# Reading the interface between a minibinder and serine acetyltransferase

The surface that this binder covers on serine acetyltransferase, an enzyme of cysteine biosynthesis, is built from strands and the loops between them. It mixes nonpolar side chains with polar and charged ones. The target comes from the Terrabacteria group, and the binder is a helical protein of 79 residues. Everything said here about binding, structures and outcomes alike, comes from computation rather than measurement.

Target sequence: MKLFGAEIPTSVPVGEGFELAHGGFGVVVHSKSQIGKRVKIYPGVTLGRADIYRPASESRFEGIVIEDDVILAPGAKVLCKEGVLMVRRGTVVGANAVLLESTGENEIWAGMPARCVGKRE

Starting binder: SDEIEEYFAGLDAEEAYRLLRQMVRTAMAMGPRNPLARREMRILYRILRLLANKPDYSPDERQRFRRLLRVARRFLRSQ

Each round makes one or more substitutions in the parent, meaning the best design so far, and is judged against it. Substitutions are always in the binder.

## The strand and loops around target K77 and L79

Round 1 makes L19W in helix 2, where the binder's leucine rests against target K77. What does a large aromatic ring do here?

Prediction: Computed binding goes down. The tryptophan reaches target T46, K77 and L79, and binder Y7 gains a hydrogen bond to the backbone of target R49. These added contacts do not explain the decline.

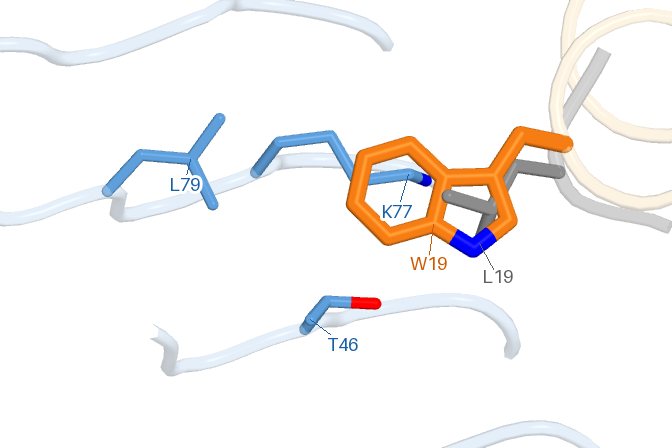
L19W beside target T46, K77 and L79, with the old side chain gray, the new one orange and target residues blue. Here and below, any dashes link polar atoms that lie close in one sampled model; the text follows the consensus of the predictions, so the two can differ.

In helix 1, binder Y7 lies against target A50, I52 and L79. How does Y7L fare in round 2?

Prediction: The variant is expected to be a much weaker binder, and it has no reliable placement on the target. Leucine is nonpolar too, but probably cannot cover this patch as the broad ring does.

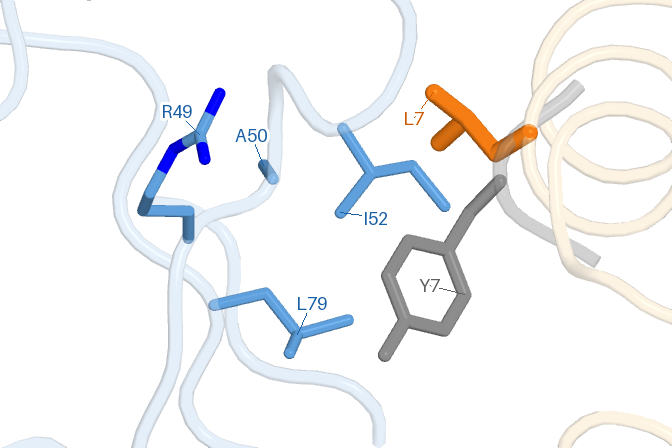
Y7L laid onto the parent's pose, with target R49, A50, I52 and L79.

Round 3 returns to the leucine beside target K77. What follows when L19A trims it to a methyl group?

Prediction: Computed binding drops sharply, leaving the bound arrangement uncertain. Alanine is likely too short to meet the hydrocarbon stretch of the lysine side chain.

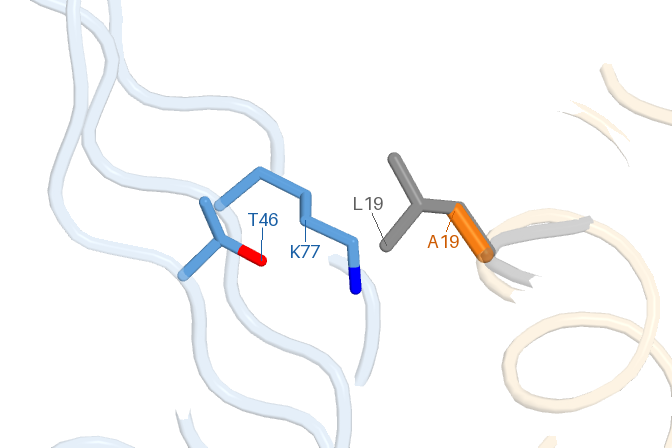
L19A superimposed on the parent's pose, near target T46 and K77.

## From target N96 and M112 across to K77

Round 4 combines S1D + M23A. Binder S1 only grazes target M112 and P113, while M23 touches target K77, N96 and M112 and hydrogen-bonds to N96 through its backbone. What does the pair do?

Prediction: A far weaker binder is expected, with no trustworthy pose. Losing the methionine's packing is a plausible cause, although the added negative charge may contribute.

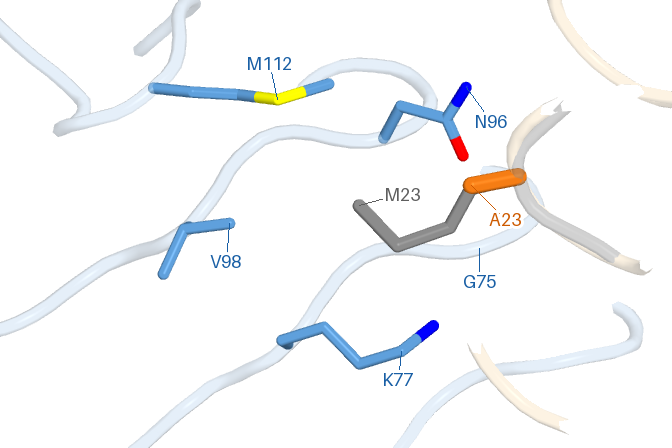
M23A laid onto the parent's pose, among target K77, N96, V98 and M112.

Binder T26, farther along helix 2, sits against target P74 and N96. How does this site respond to the longer side chain of T26M in round 5?

Prediction: Computed binding falls steeply, and the complex cannot be modelled with confidence. The space beside these loops may suit a compact threonine and leave little room for methionine.

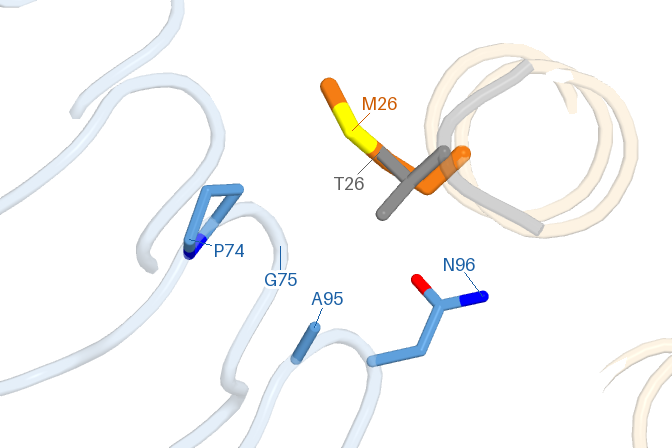
T26M next to target P74, G75, A95 and N96.

From helix 3, binder E40 hydrogen-bonds to target N96 and leans on target M112. What happens in round 6, when E40M supplies a nonpolar chain of similar length?

Prediction: This is expected to be a much weaker binder, without a well-defined position on the target. Methionine is a poor hydrogen-bond partner, which suggests that the polar tip of glutamate matters.

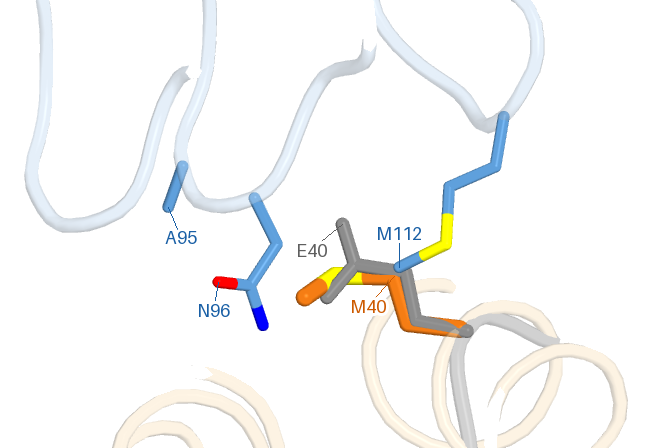
E40M overlaid on the parent's pose, with target A95, N96 and M112.

Round 7 makes L19M. How does an unbranched, flexible side chain compare with the leucine against target K77?

Prediction: Computed binding goes up greatly, and this design becomes the parent. Methionine keeps target K77 and also reaches T46. Tryptophan reaches T46 too, so that contact alone is no explanation. More likely, methionine offers the length that alanine lacks and adapts to the surface better than branched leucine or a rigid ring.

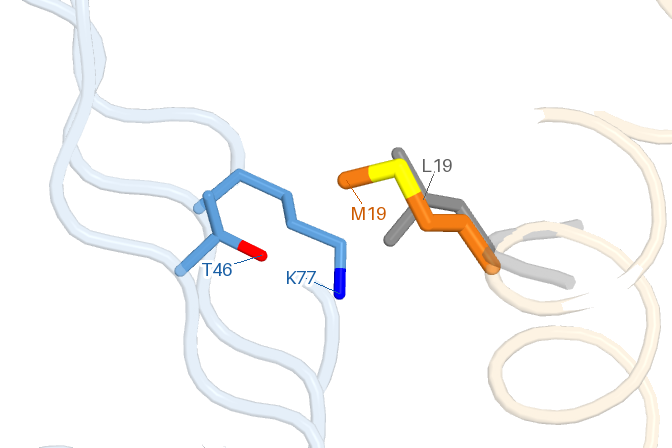
L19M alongside target T46 and K77.

## The polar partners, target K81 and N96

Binder E3 forms a salt bridge with target K81 and touches target L100. What comes of E3S, which makes it small and neutral, in round 8?

Prediction: The variant is expected to be a weaker binder. Serine keeps no lasting contact with the target, presumably because it has neither the reach nor the charge to pair with the lysine.

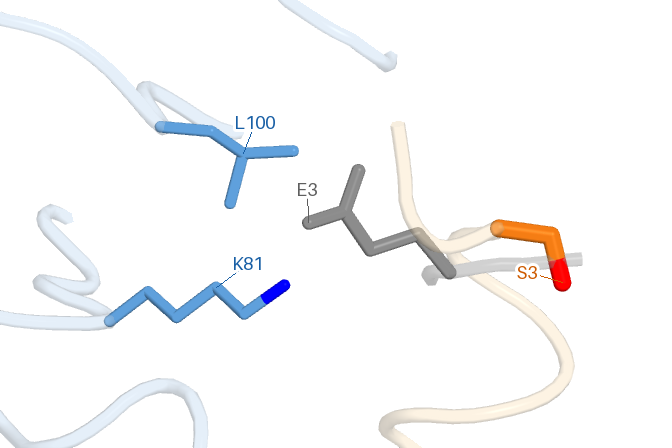
E3S near target K81 and L100.

Round 9 brings L36I + E40K. Binder L36 has no consistent target partner, while E40 hydrogen-bonds to target N96 and lies against N96 and M112. What does a leucine isomer do together with a charge reversal?

Prediction: Computed binding goes far down, and no dependable pose emerges. Lysine cannot accept a hydrogen bond as glutamate does, making it the likelier cause, though the substitutions are not tested separately.

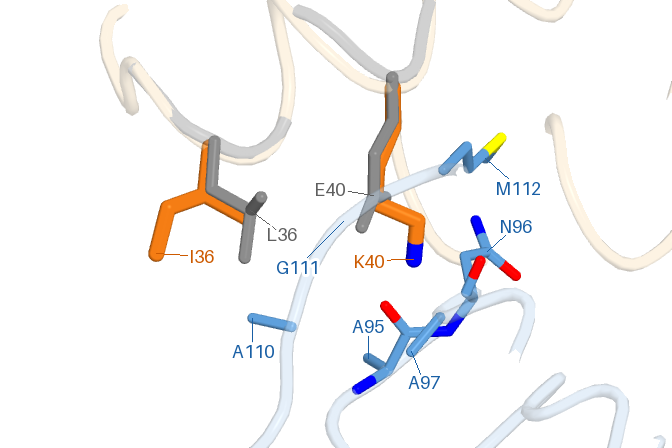
L36I + E40K laid onto the parent's pose, with target N96, A110 and M112.

In round 10, E3L + L44V changes both the glutamate that meets target K81 and L100 and the helix 3 leucine that rests on target M112. Which way does this go?

Prediction: A much weaker binder is expected, and its placement is unresolved. Leucine cannot form the salt bridge, and valine may fall short of target M112. Either or both could be responsible.

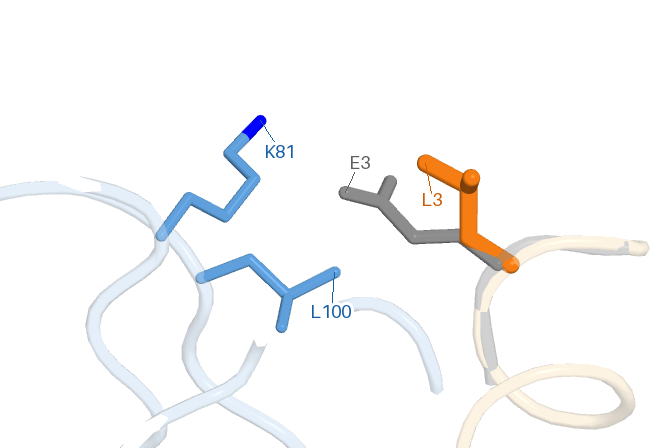
E3L superimposed on the parent's pose, beside target K81 and L100.

Round 11 makes E40V alone. How does a short, branched side chain serve where glutamate meets target N96 and M112?

Prediction: Computed binding declines heavily, with no convincing bound structure. Valine and methionine differ in shape yet fare alike here, which points to the missing polar group.

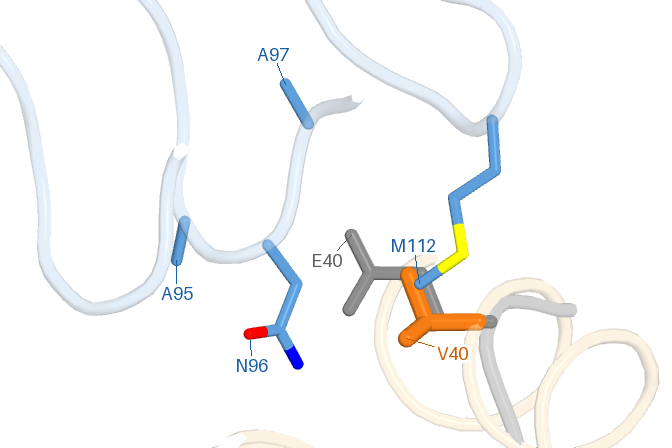
E40V overlaid on the parent's pose, near target A95, N96, A97 and M112.

## The nonpolar patches at target I52 and M112

Round 12 pairs L11G + E40L. Binder L11, in a loop, touches target I52, and E40 has its hydrogen bond to target N96 and its packing against N96 and M112. What is the combined effect?

Prediction: The design is expected to be a far weaker binder and cannot be placed reliably. Another nonpolar residue at position 40 fits the earlier pattern, but glycine also removes a side chain and may loosen the loop.

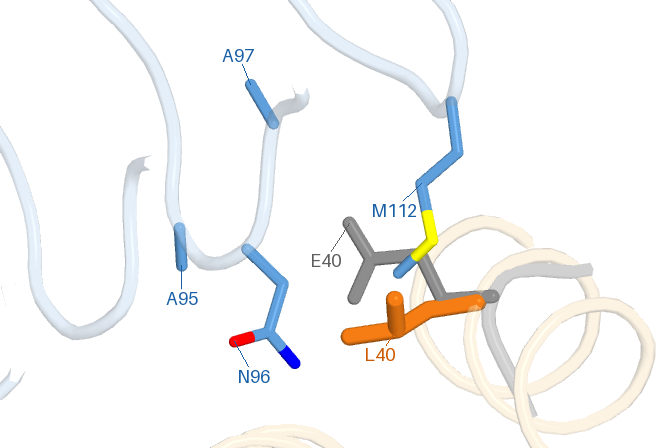
E40L laid onto the parent's pose, with target A95, N96, A97 and M112.

In round 13, Y7L + M23F takes a ring away from target A50, I52 and L79 and puts one where methionine meets target K77, N96 and M112. How does the exchange work out?

Prediction: Computed binding goes down sharply, and the pose is uncertain. Y7L has a similar effect alone in round 2, so this says little about phenylalanine except that it does not compensate.

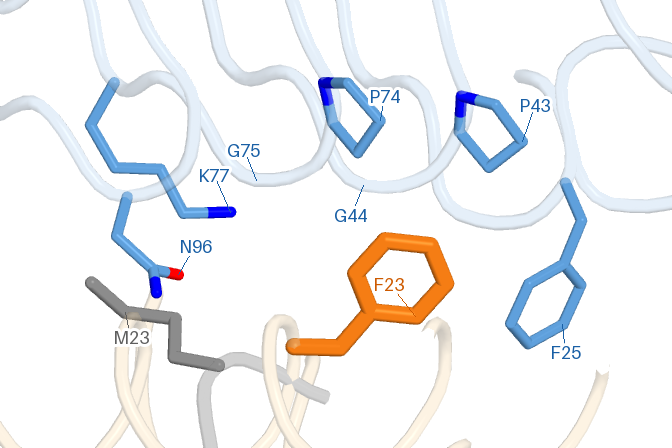
M23F among target F25, P43, P74, K77 and N96.

Binder I4 nestles against target V98, M112 and P113. What does removing a single carbon with I4V do in round 14?

Prediction: The variant is expected to be a stronger binder, so I4V joins L19M in the parent. Valine touches the same target residues, and the contacts therefore do not explain the gain. Perhaps the smaller side chain settles more easily into this patch.

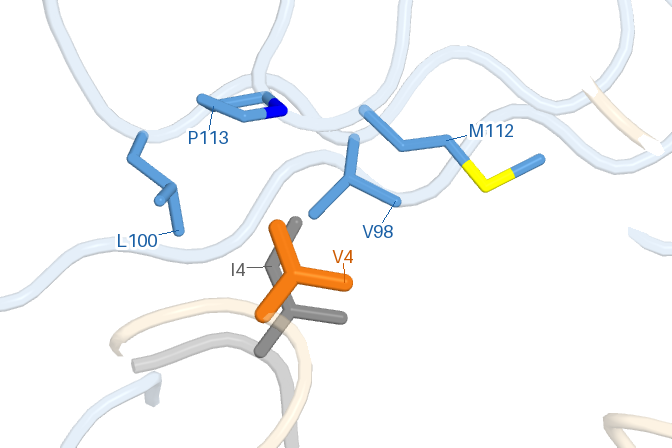
I4V against target V98, L100, M112 and P113.

Round 15 makes L11Y. What happens when the loop leucine on target I52 becomes a ring with a hydroxyl group?

Prediction: Computed binding falls a long way. The tyrosine touches target I52 and L79 and hydrogen-bonds to the backbone of target R49. Binder R18 and Q22 gain hydrogen bonds to target T46 and the target G26 backbone, respectively. However, binder Y7 trades target I52 for L100, and binder E3 loses its salt bridge to target K81. The larger residue seems to shift the interface at a cost that the new bonds do not repay.

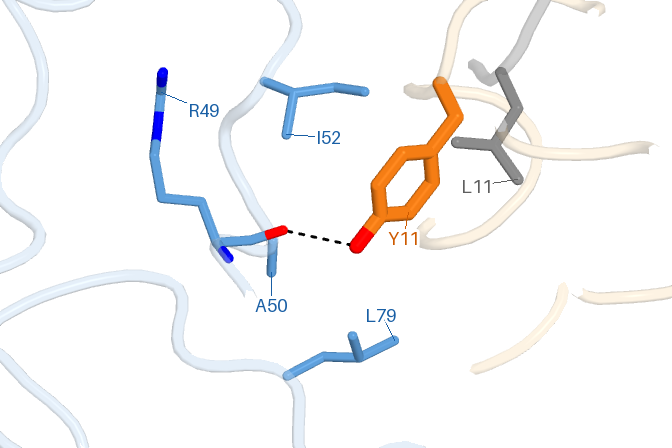
L11Y with target R49, A50, I52 and L79.

Binder M23 spans target K77, N96 and M112, with a backbone hydrogen bond to N96. How does the shorter, polar residue of M23T compare in round 16?

Prediction: A much weaker binder is expected. Threonine keeps the backbone bond and packing with target N96 and adds a hydrogen bond to K77, but gives up the packing against K77 and M112. Nonpolar reach appears to be worth more here, consistent with the alanine variant in round 4.

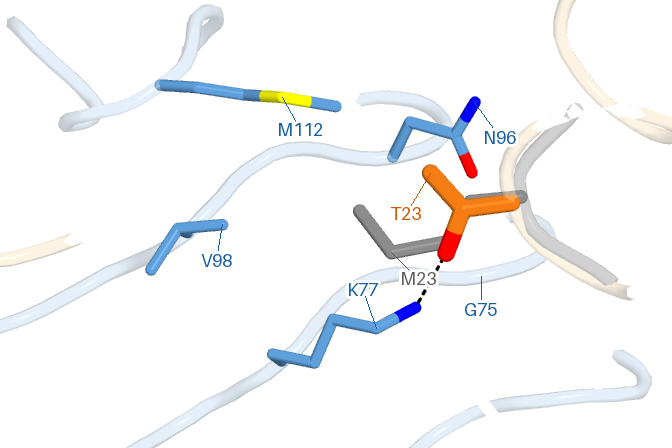
M23T amid target G75, K77, N96, V98 and M112.

## The loops at target Y53, M112 and P43

Round 17 introduces E6R + I43T. Binder E6 makes no persistent contact with the target, and I43 rests on target M112. What do a reversed charge and a smaller, more polar side chain do together?

Prediction: Computed binding goes up, and both substitutions pass into the parent. Arginine lies against target Y53, while threonine still touches M112. Binder S1 and E3 gain packing against target P113 and K81, respectively, and binder M19 loses target T46. Arginine often pairs well with aromatic rings, which may help, but neither substitution can be credited alone.

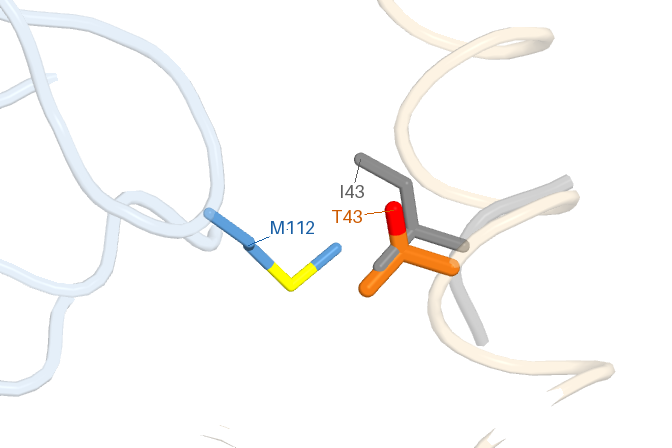
I43T beside target M112.

Round 18 makes Q22F + E40N. Binder Q22 only brushes target F25, G26, P43 and G44, while E40 hydrogen-bonds to target N96 and touches M112. Where do a new ring and a neutral amide leave the design?

Prediction: Computed binding is essentially unchanged, and the parent stays. Phenylalanine covers target P43, G44, P74 and G75, and asparagine preserves the N96 hydrogen bond and M112 contact. Packing is lost between binder E3 and target K81, and between binder M23 and target K77. Position 40 may need a hydrogen bond more than a charge, although one substitution could be masking the cost of the other.

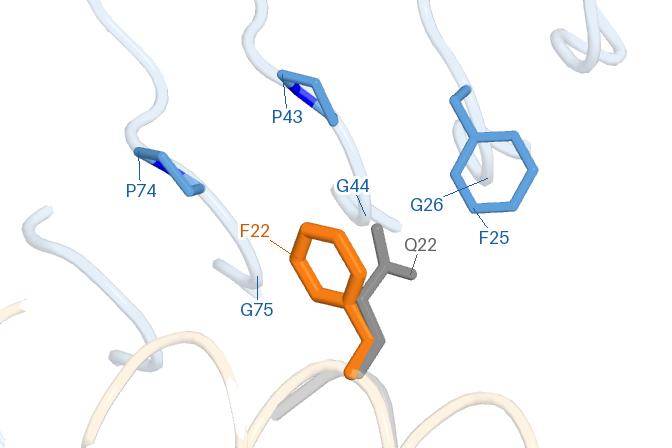
Q22F near target F25, G26, P43, G44, P74 and G75.

## The whole interface

The best design comes from round 17 and carries I4V + E6R + L19M + I43T. It is expected to be a much stronger binder than the starting design.

Final binder: SDEVERYFAGLDAEEAYRMLRQMVRTAMAMGPRNPLARREMRTLYRILRLLANKPDYSPDERQRFRRLLRVARRFLRSQ

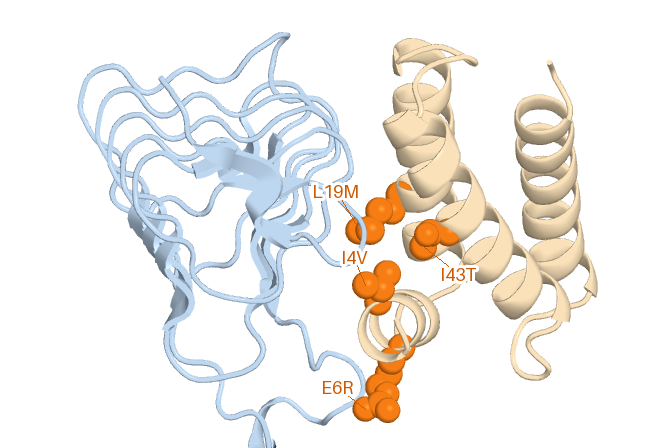
The final complex, with the target pale blue, the binder pale orange and side chains that differ from the start as orange spheres.

What, then, does this target want from a binder? In and just after helix 1, the predictions favor glutamate at position 3 for target K81, a compact valine at 4 for target V98, M112 and P113, tyrosine at 7 across target A50, I52 and L79, and leucine at 11 beside I52. In helix 2, they favor flexible methionines at 19 and 23 around target K77, and a small threonine at 26 against target P74 and N96. In helix 3, they favor a side chain at 40 that hydrogen-bonds to target N96, with positions 43 and 44 resting on target M112. Arginine at 6 and threonine at 43 are supported only as a pair.

The predictions argue against nonpolar residues at binder position 40, bulky rings at 11 and 19, and a long chain at 26. They also disfavor shortening positions 19 and 23, or removing the acid at 3 or the ring at 7. On this surface, computed binding appears to depend more on side chains that fit their sites than on adding contacts.